Researcher: The target is a nucleotidyltransferase family protein from the TACK group: MKRFRLPSEIPIEEYPSPEEFINEAIAIVEGAKERGITLRVIGGMAIYMHSKEYEDLWKRLKRLGAKVFTDIDLAGYSKERDKIAKFLAERGYEVDQRLLMYYGRVRQIYYSDRIPMVEVFLDRLAMNHTIEFKGRLEKDPLTLPLAELLLEKLQIVRMNDKDFKDSIVLLRAHEFGWDDNDKINLEAFKIQGLFDDWGFWYTVTTNLQLLRSKLDEYDIEESHKVVVRSRIDELLKYLNETPKSKKWEKRAKIGTKEKWYNEVEEWH

The starting binder is a nanobody: QLQLVESGGGLVQAGGSLRLSCTASGSIDHAGWFRQGPGKEREFVAYISDDGDITYYADSVKGRFTISRDNAKNTLYLQMNSLKSEDTAVYYCAADDADGPNKNVWGKGTRVTVSS

The two are predicted to dock like this:
Amino acid sequence: MKRFRLPSEIPIEEYPSPEEFINEAIAIVEGAKERGITLRVIGGMAIYMHSKEYEDLWKRLKRLGAKVFTDIDLAGYSKERDKIAKFLAERGYEVDQRLLMYYGRVRQIYYSDRIPMVEVFLDRLAMNHTIEFKGRLEKDPLTLPLAELLLEKLQIVRMNDKDFKDSIVLLRAHEFGWDDNDKINLEAFKIQGLFDDWGFWYTVTTNLQLLRSKLDEYDIEESHKVVVRSRIDELLKYLNETPKSKKWEKRAKIGTKEKWYNEVEEWH
Amino acid sequence: QLQLVESGGGLVQAGGSLRLSCTASGSIDHAGWFRQGPGKEREFVAYISDDGDITYYADSVKGRFTISRDNAKNTLYLQMNSLKSEDTAVYYCAADDADGPNKNVWGKGTRVTVSS
């Protein structure tokens, strides 16, 4: 069987264009839908899909160009994992068989000659903190909802530069609201348990404060910084003022004296 | 707690066949076989989905080995044909506990020796 190259093994001049990645991600989601399978794009690609009108902002942040996307990250349901595997095999993808044995109920990785890697997270994104997919994948036809896309970035204990930039664009492009129709749904923070889980709340609020302080380091128009800063302040006010459960309050007394997040291990 | 017991290992001539079995003490989700040859790391051999509908094989065994399962008996099988000396290893079954956390449970292994 032919060995597929990993993203790190492919020279930049041979790498698929961002458009090729986006077109395949859309084709996967739509093809899965035809088979009754729920798949949704997550990560920076999903944020870009919802923020196309801010392409000049993306360019100023230098978040476009070669190798901006290295894989396709998808969310799905574990009860559909066998259907997902068959569907991706029909599209020419080969599954990572070791990972399938070790983690196949919660995560799958696929390889091909054209798109070097597709990752599928099942039921939840369990990183430094956990984002549950149940009831949420149905809220957008193509991606994880905007609130969960933001949380995907803000749950990272040590955010990198790309994570900050993706968060800036998402916060610039979308207002808060109480539904998932092109809004960052405030109810999602309650659904995801930020008011029951102090550690999750702490990581998110700390990252919002850090992002706010780093905005002046980015070479983007002041009008964008004003909007993003205002939206960070709005979200911080909501997160701070929303009543907390007794479980949250109990854990808060310990604070950072004990680790509040999970370690993330890389596959490979 | 879930336990797995392999059987069916032994000594066989190159070109011969063996059938390994792995009996689980309870319900299992997806499952597979791994092997560890002398001085080598444990390597993947075969995978089977919870209902048996999907199987995968390492390239070194594809076409020669067949994984199957009988869920009524909580038992996995590995039919090994056209055996080669490089198939000599301790064979381990592994399974995900259908009622437990997402973590593999391993058997103690059964030895297969392929003589030239």
């Amino acid at each position: 069987m032919k060995r597929f190259r990993l993203p790190s093994e492919i020279p930049i001049e041979e790498y698929p264009s961002p458009e090729e990645f986006i077109n395949e991600a859309i084709a996967i989601v739509e093809g899965a839908k035809e088979r009754g399978i729920t798949l949704r794009v997550i990560g920076g690609m999903a944020i870009y899909m919802h923020s196309k009108e801010y392409e000049d902002l993306w360019k100023r942040l230098k978040r476009l160009g070669a190798k901006v996307f290295t894989d396709i990250d998808l969310a799905g349901y574990s009860k559909e994992r066998d259907k997902i595997a068959k569907f991706l095999a029909e599209r020419g993808y080969e599954v990572d068989q070791r990972l399938l044995m070790y983690y196949g109920r919660v995560r799958q990785i696929y390889y091909s000659d054209r798109i070097p890697m597709v990752e599928v997270f099942l039921d939840r994104l369990a990183m430094n903190h956990t984002i549950e997919f149940k009831g949420r994948l149905e809220k957008d036809p193509l991606t994880l909802p905007l609130a969960e896309l933001l949380l995907e970035k803000l749950q990272i204990v040590r955010m990198n530069d790309k994570d900050f930039k993706d968060s800036i664009v998402l916060l610039r492009a979308h207002e808060f609201g109480w539904d998932d129709n092109d809004k960052i749904n405030l109810e999602a923070f309650k659904i995801q348990g930020l008011f029951d889980d102090w550690g999750f709340w702490y990581t998110v609020t700390t990252n919002l404060q850090l992002l706010r302080s780093k905005l002046d380091e980015y070479d983007i128009e002041e009008s964008h910084k004003v909007v993003v800063r205002s939206r960070i302040d709005e979200l911080l006010k909501y997160l701070n003022e929303t009543p907390k459960s007794k479980k949250w309050e109990k854990r808060a007394k310990i604070g950072t004296k004990e680790k509040w997040y999970n370690e993330v291990e890389e596959w490979h | 707690q879930l336990q797995l017991v392999e059987s069916g290992g032994g000594l066989v001539q190159a070109g011969g066949s063996l059938r390994l079995s792995c009996t689980a003490s309870g319900s299992i989700d997806h499952a597979g076989w791994f092997r560890q040859g002398p001085g080598k790391e444990r390597e993947f051999v075969a995978y089977i989905s919870d209902d048996g509908d999907i199987t995968y094989y390492a390239d070194s065994v594809k076409g020669r080995f067949t994984i199957s399962r009988d869920n009524a008996k909580n038992t996995l099988y590995l039919q090994m044909n056209s055996l080669k000396s490089e198939d000599t290893a301790v064979y381990y079954c592994a399974a995900d506990d259908a009622d437990g956390p997402n973590k593999n449970v391993w058997g103690k292994g059964t030895r297969v020796t392929v003589s030239s």

Modeller: All structures and outcomes here are computed predictions, with no experimental check.

Researcher: Numbering each chain sequentially, binder Gly100 hydrogen-bonds through its backbone to target Arg105. Is binding gained or reduced with Gly100→Asp?

Modeller: Greatly reduced, in the prediction. The mutant has no reliable pose, so its contacts cannot explain the loss. The starting design stays.

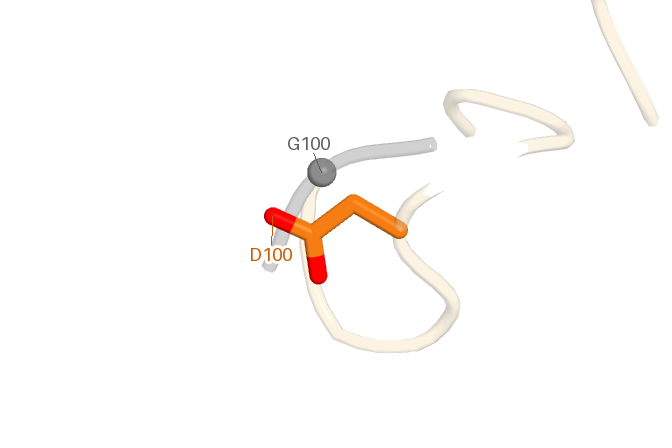
Gly100→Asp, with the old side chain gray and the new one orange; target residues, blue in close-ups, are too distant to appear here. In every panel, a dashed line is a polar contact in that particular model; the description keeps to bonds found in a majority of the models.

Researcher: Binder Tyr47 rests against target Leu100 and Met101. How does the Tyr47→Val mutant bind compared with the starting design?

Modeller: It is predicted to bind far more weakly, and it cannot be placed with confidence. Valine is hydrophobic, but may be too short to cover this nonpolar stretch of helix.

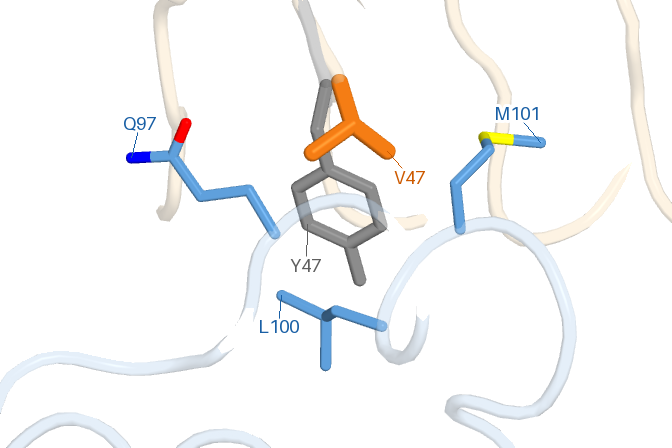
Tyr47→Val, laid onto the earlier design's pose, with target Gln97, Leu100 and Met101.

Researcher: Binder Gly32 only grazes target Met101. Is Gly32→Trp affinity-enhancing, affinity-reducing or affinity-neutral?

Modeller: Strongly affinity-reducing, as modelled, with no dependable pose. A bulky indole in place of glycine probably takes up room that target Met101 needs.

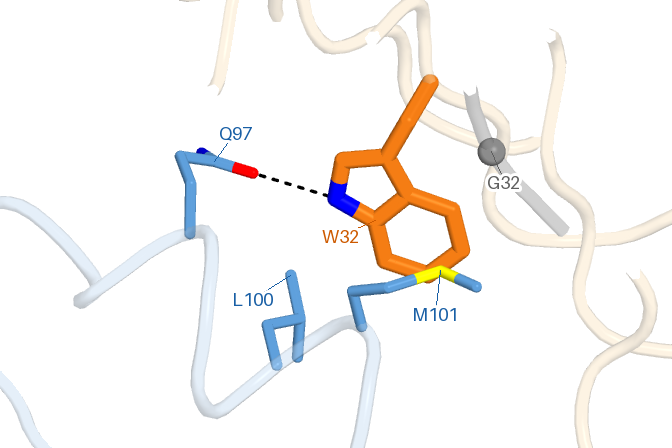
Gly32→Trp, with target Gln97, Leu100 and Met101.

Researcher: Binder Ile54 lies against Asp82 and Lys86 on a target helix. Tell me if Ile54→Leu compromises binding.

Modeller: It doesn't; it strengthens predicted binding, and the change is carried forward. Leucine meets the same residues, while binder Asn104 gains contact with target Tyr102. Branching further from the backbone may fit better against the hydrocarbon stem of Lys86, though the contacts do not settle this.

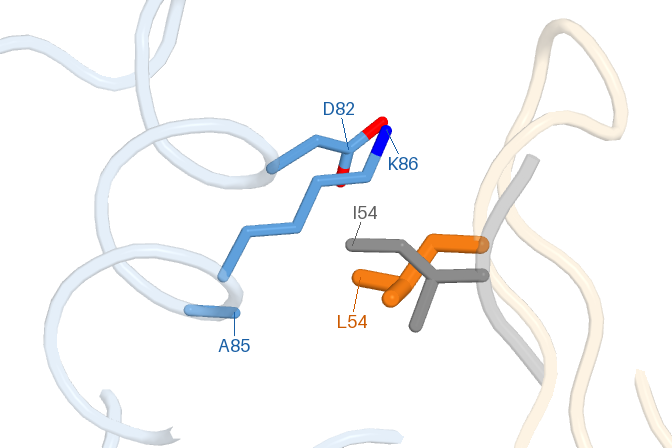
Ile54→Leu, with target Asp82, Ala85 and Lys86.

Researcher: Binder Asp96 forms a salt bridge with Arg105, in a target loop. Is binding gained or reduced with Asp96→Glu?

Modeller: Gained, by the prediction, so Glu96 joins Leu54 in the best design so far. Glutamate keeps the salt bridge and also lies along the arginine, probably helped by its extra methylene. Arg105 additionally gains a salt bridge with binder Asp29 and a hydrogen bond with the backbone of binder Asp97, and binder Asp59 meets target Met1.

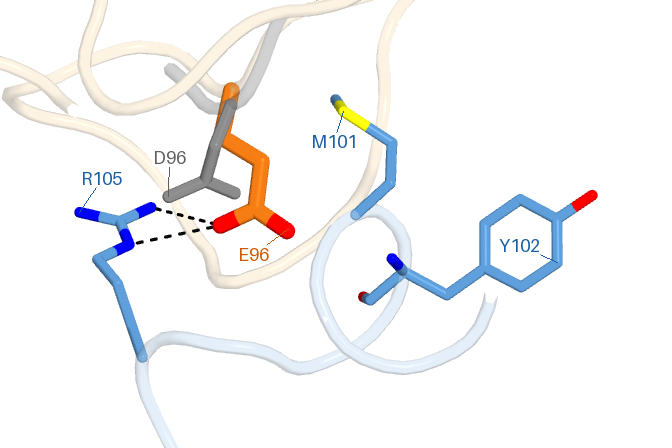
Asp96→Glu, with target Met101, Tyr102 and Arg105.

Researcher: Binder Glu96 now holds target Arg105 by both charge and packing. Describe how the Glu96→Trp mutant binds compared with the best design so far.

Modeller: It is expected to bind more weakly, so glutamate stays. Tryptophan touches target Tyr102, Tyr103, Arg105 and Val106 and hydrogen-bonds to the Met101 backbone. However, the salt bridge disappears, as do the backbone hydrogen bonds from binder Asp97 and Pro101 to Arg105. Broader packing apparently does not repay those polar interactions.

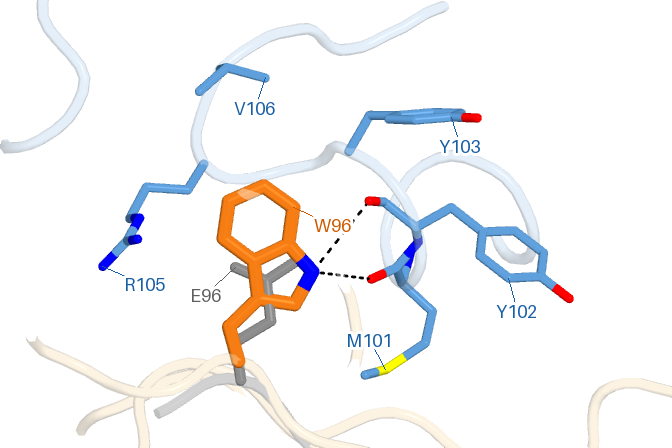
Glu96→Trp, with target Met101, Tyr102, Tyr103, Arg105 and Val106.

Researcher: Binder Asp97 uses its backbone to hydrogen-bond with target Arg105. How would you categorise the effect of Asp97→Leu on affinity?

Modeller: Sharply affinity-reducing, in the prediction. Leucine makes no lasting contact with the target. Binder Asp29 loses its salt bridge to target Arg81, and binder His30 trades the target's Met101 backbone for Arg81 and Asp82. A hydrophobic side chain with no target surface to cover may unsettle this binder loop.

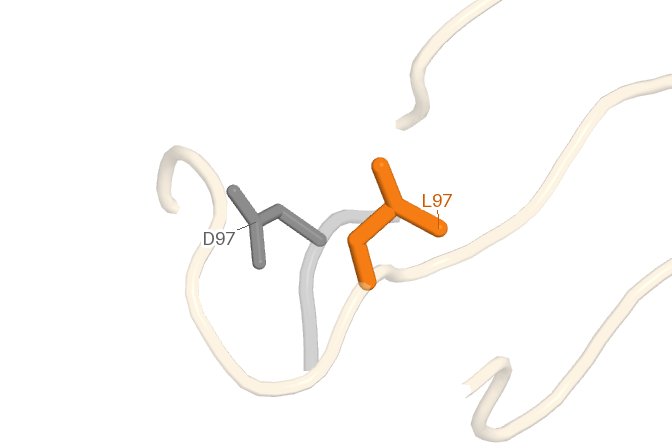
Asp97→Leu, with no target residue near enough to be drawn.

Researcher: Back at binder Tyr47, which covers target Leu100 and Met101, tell me if Tyr47→Glu compromises binding.

Modeller: Yes, modelled binding is severely compromised, and no trustworthy pose emerges. The likely cost is removing an aromatic ring and putting a charge, which prefers water, against hydrophobic side chains.

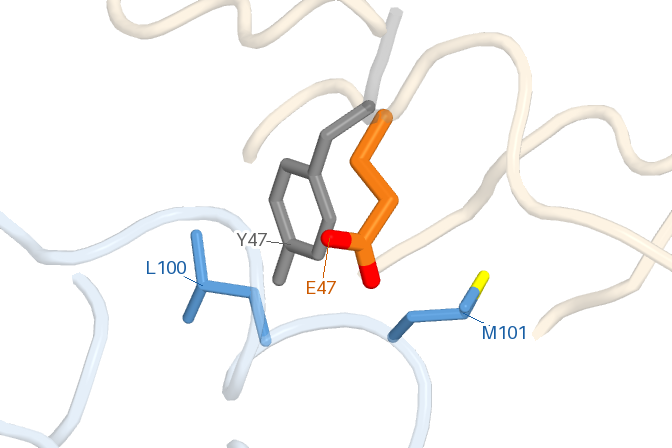
Tyr47→Glu, with target Leu100 and Met101.

Researcher: Take binder Asp97 again, with its backbone bond to target Arg105. Is binding gained or reduced with Asp97→Gln?

Modeller: Neither; predicted binding is about the same, and Asp97 is retained. Glutamine only brushes Arg105, so neither that hydrogen bond nor the negative charge seems essential. Taken with the leucine mutant, this suggests that the position prefers a polar side chain.

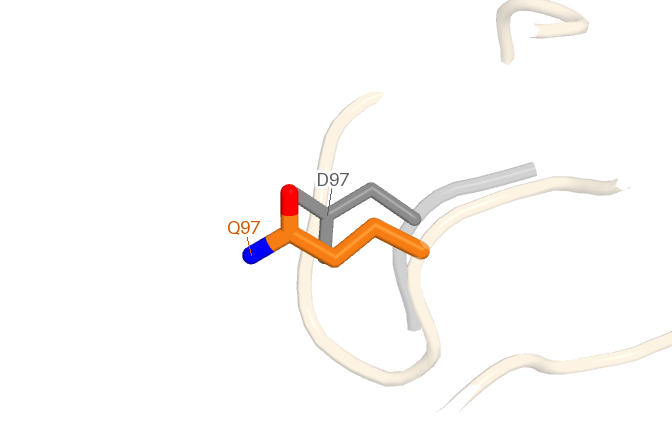
Asp97→Gln, with no target residue within drawing range.

Researcher: Binder Ala31 makes only glancing contact with target Met101. How does the Ala31→Tyr mutant bind compared with the best design so far?

Modeller: Much more weakly, as computed. The ring still only skims Met101. Binder His30 loses its hydrogen bond to that residue's backbone, and binder Asp29 loses its salt bridge to target Arg81, which pairs with binder Glu96 instead. The added bulk seems to displace its neighbours without supplying useful packing.

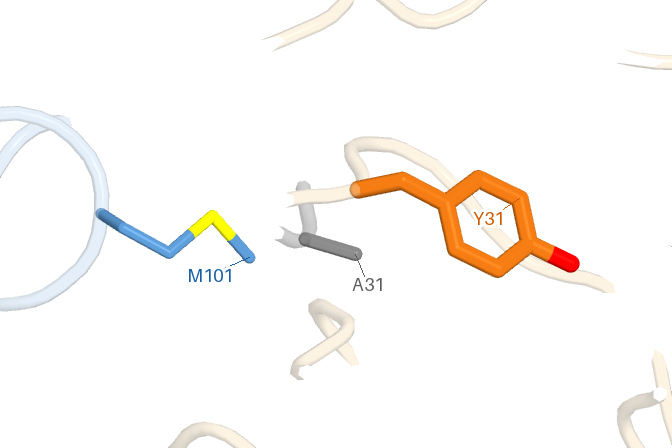
Ala31→Tyr, with target Met101.

Researcher: At that same alanine on the edge of target Met101, categorise Ala31→Leu: affinity-enhancing, affinity-reducing or affinity-neutral.

Modeller: Affinity-reducing, by a large predicted margin. Leucine hardly reaches Met101 either. Binder His30 again loses its bond to the Met101 backbone, and binder Asp29 lets go of target Arg105. With aromatic and aliphatic replacements both faring badly, position 31 probably needs to stay small.

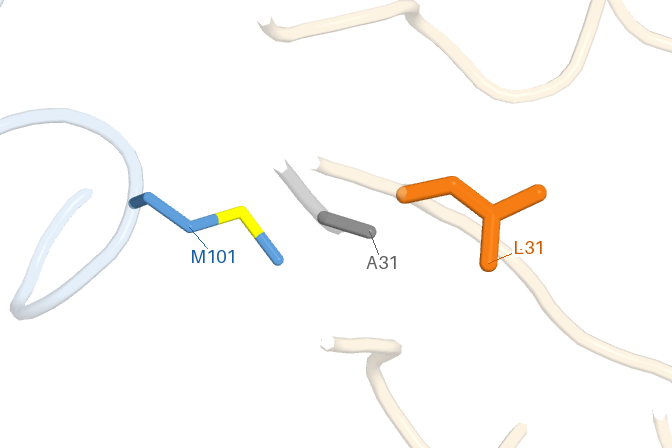
Ala31→Leu, with target Met101.

Researcher: Binder Asp29 forms salt bridges with target Arg81 and Arg105, and leans on the latter. Does Asp29→Leu compromise binding?

Modeller: Yes, heavily, according to the prediction. Leucine has only a faint contact with Arg81 and cannot pair with either charge. Binder Asn102 and Asn104 also lose their packing against target Val106 and Met101, respectively. In this design, a carboxylate appears much better suited to the space between the arginines.

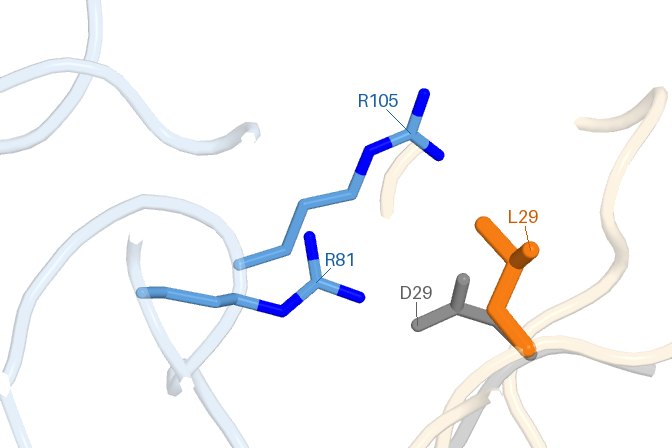
Asp29→Leu, with target Arg81 and Arg105.

Researcher: Binder Tyr47 still spans target Leu100 and Met101. Is binding gained or reduced with Tyr47→Ala?

Modeller: Predicted binding is greatly reduced. Alanine touches Met101 but no longer Leu100, and binder His30 also comes away from Met101. A methyl group probably leaves too much of the hydrophobic patch uncovered.

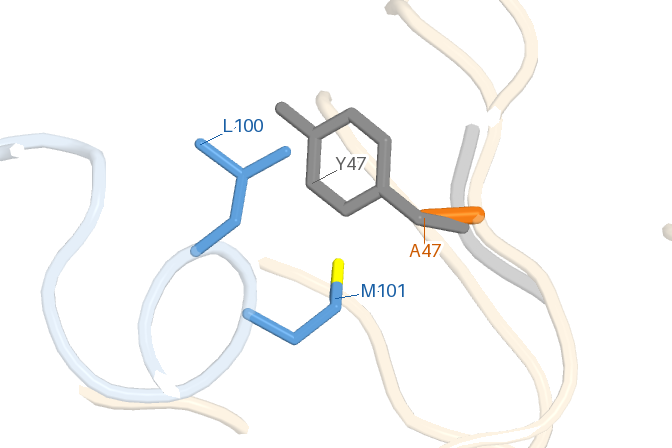
Tyr47→Ala, with target Leu100 and Met101.

Researcher: And with Tyr47→Trp, facing the same target residues, how does the mutant bind compared with the best design so far?

Modeller: It is modelled as binding far more weakly. Despite its size, tryptophan also keeps Met101 and loses Leu100. Since valine, glutamate, alanine and tryptophan all fall well short, the site seems to depend on tyrosine's particular shape, beyond simple bulk or hydrophobicity.

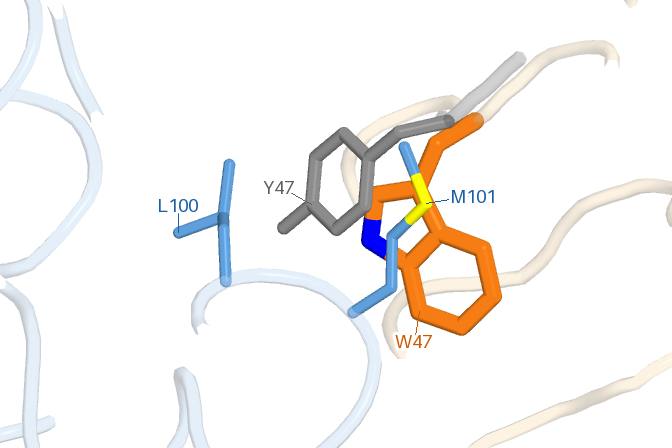
Tyr47→Trp, with target Leu100 and Met101.

Researcher: In the best design so far, which carries Leu54 and Glu96, binder Gly100 only just reaches target Arg105. How would you categorise Gly100→Asp here?

Modeller: Affinity-enhancing, in the prediction, and it is kept. The Asp100 backbone hydrogen-bonds to Arg105. Binder His30 engages target Arg81 and Asp82, while binder Asp29 gives up its salt bridges. A similar His30 shift occurs in several poorer mutants, so it cannot explain the gain alone. Extra negative charge may suit the nearby arginine, although Asp100 forms no salt bridge. This same change does great harm in the starting design, so its value evidently depends on Leu54, Glu96 or both.

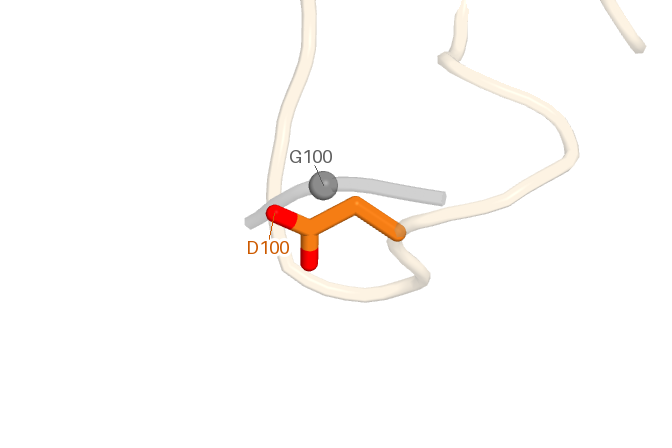
Gly100→Asp, with no target residue close enough to show.

Researcher: Binder Ser49 lightly touches target Asp82. Tell me if Ser49→Lys compromises binding.

Modeller: Yes, expected binding falls steeply, and serine stays. Lysine lies against Asp82 without forming a salt bridge. Binder His30 loses its hydrogen bond to target Arg81, and binder Asp53 loses its salt bridge to target Lys86. A long, positive side chain may crowd this site and be repelled by those basic residues.

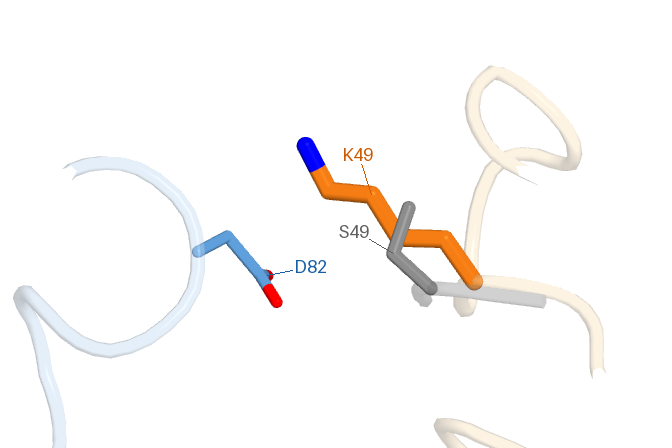
Ser49→Lys, with target Asp82.

Researcher: Which design is best overall?

Modeller: The one combining Ile54→Leu, Asp96→Glu and Gly100→Asp. It is predicted to bind far better than the starting design, with a confidently modelled interface.

Its sequence is: QLQLVESGGGLVQAGGSLRLSCTASGSIDHAGWFRQGPGKEREFVAYISDDGDLTYYADSVKGRFTISRDNAKNTLYLQMNSLKSEDTAVYYCAAEDADDPNKNVWGKGTRVTVSS

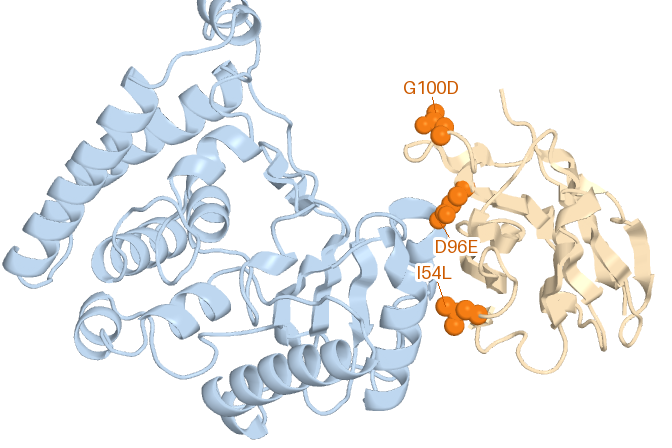
The whole final complex, with the target pale blue, the binder pale orange and the side chains that differ from the start as orange spheres.

Researcher: What does this target want from a binder?

Modeller: The predictions favor aromatic cover for the target's helical patch around Leu100, Met101 and Tyr102. Binder Tyr47 lies over Leu100 and Met101, and none of its tested replacements is tolerated. Around it, binder Phe34 meets Met101 and Tyr102, Trp106 meets Tyr102, Phe44 meets Gln97, and Tyr56 meets Val95, Gln97 and Leu100, though no mutant tests those binder positions.

They also favor acidic and polar partners for the target's charged residues. In the final design, binder Glu96 forms a salt bridge with target Arg81 and rests against target Arg105, which is held by the backbones of binder Asp100, Pro101 and Lys103. Binder His30 hydrogen-bonds to target Arg81 and Asp82, and binder Asp53 pairs with target Lys86. Next to it, leucine is preferred to isoleucine at binder position 54.

On the binder, the predictions argue against bulk at 31 and 32, lysine at 49, and trading the acids at 29, 96 or 97 for hydrophobic side chains, even where that adds packing. These preferences can depend on the rest of the design: Asp29 is tested only while it still bridges the arginines, and Asp100 is favored with Leu54 and Glu96 present but strongly disfavored without them.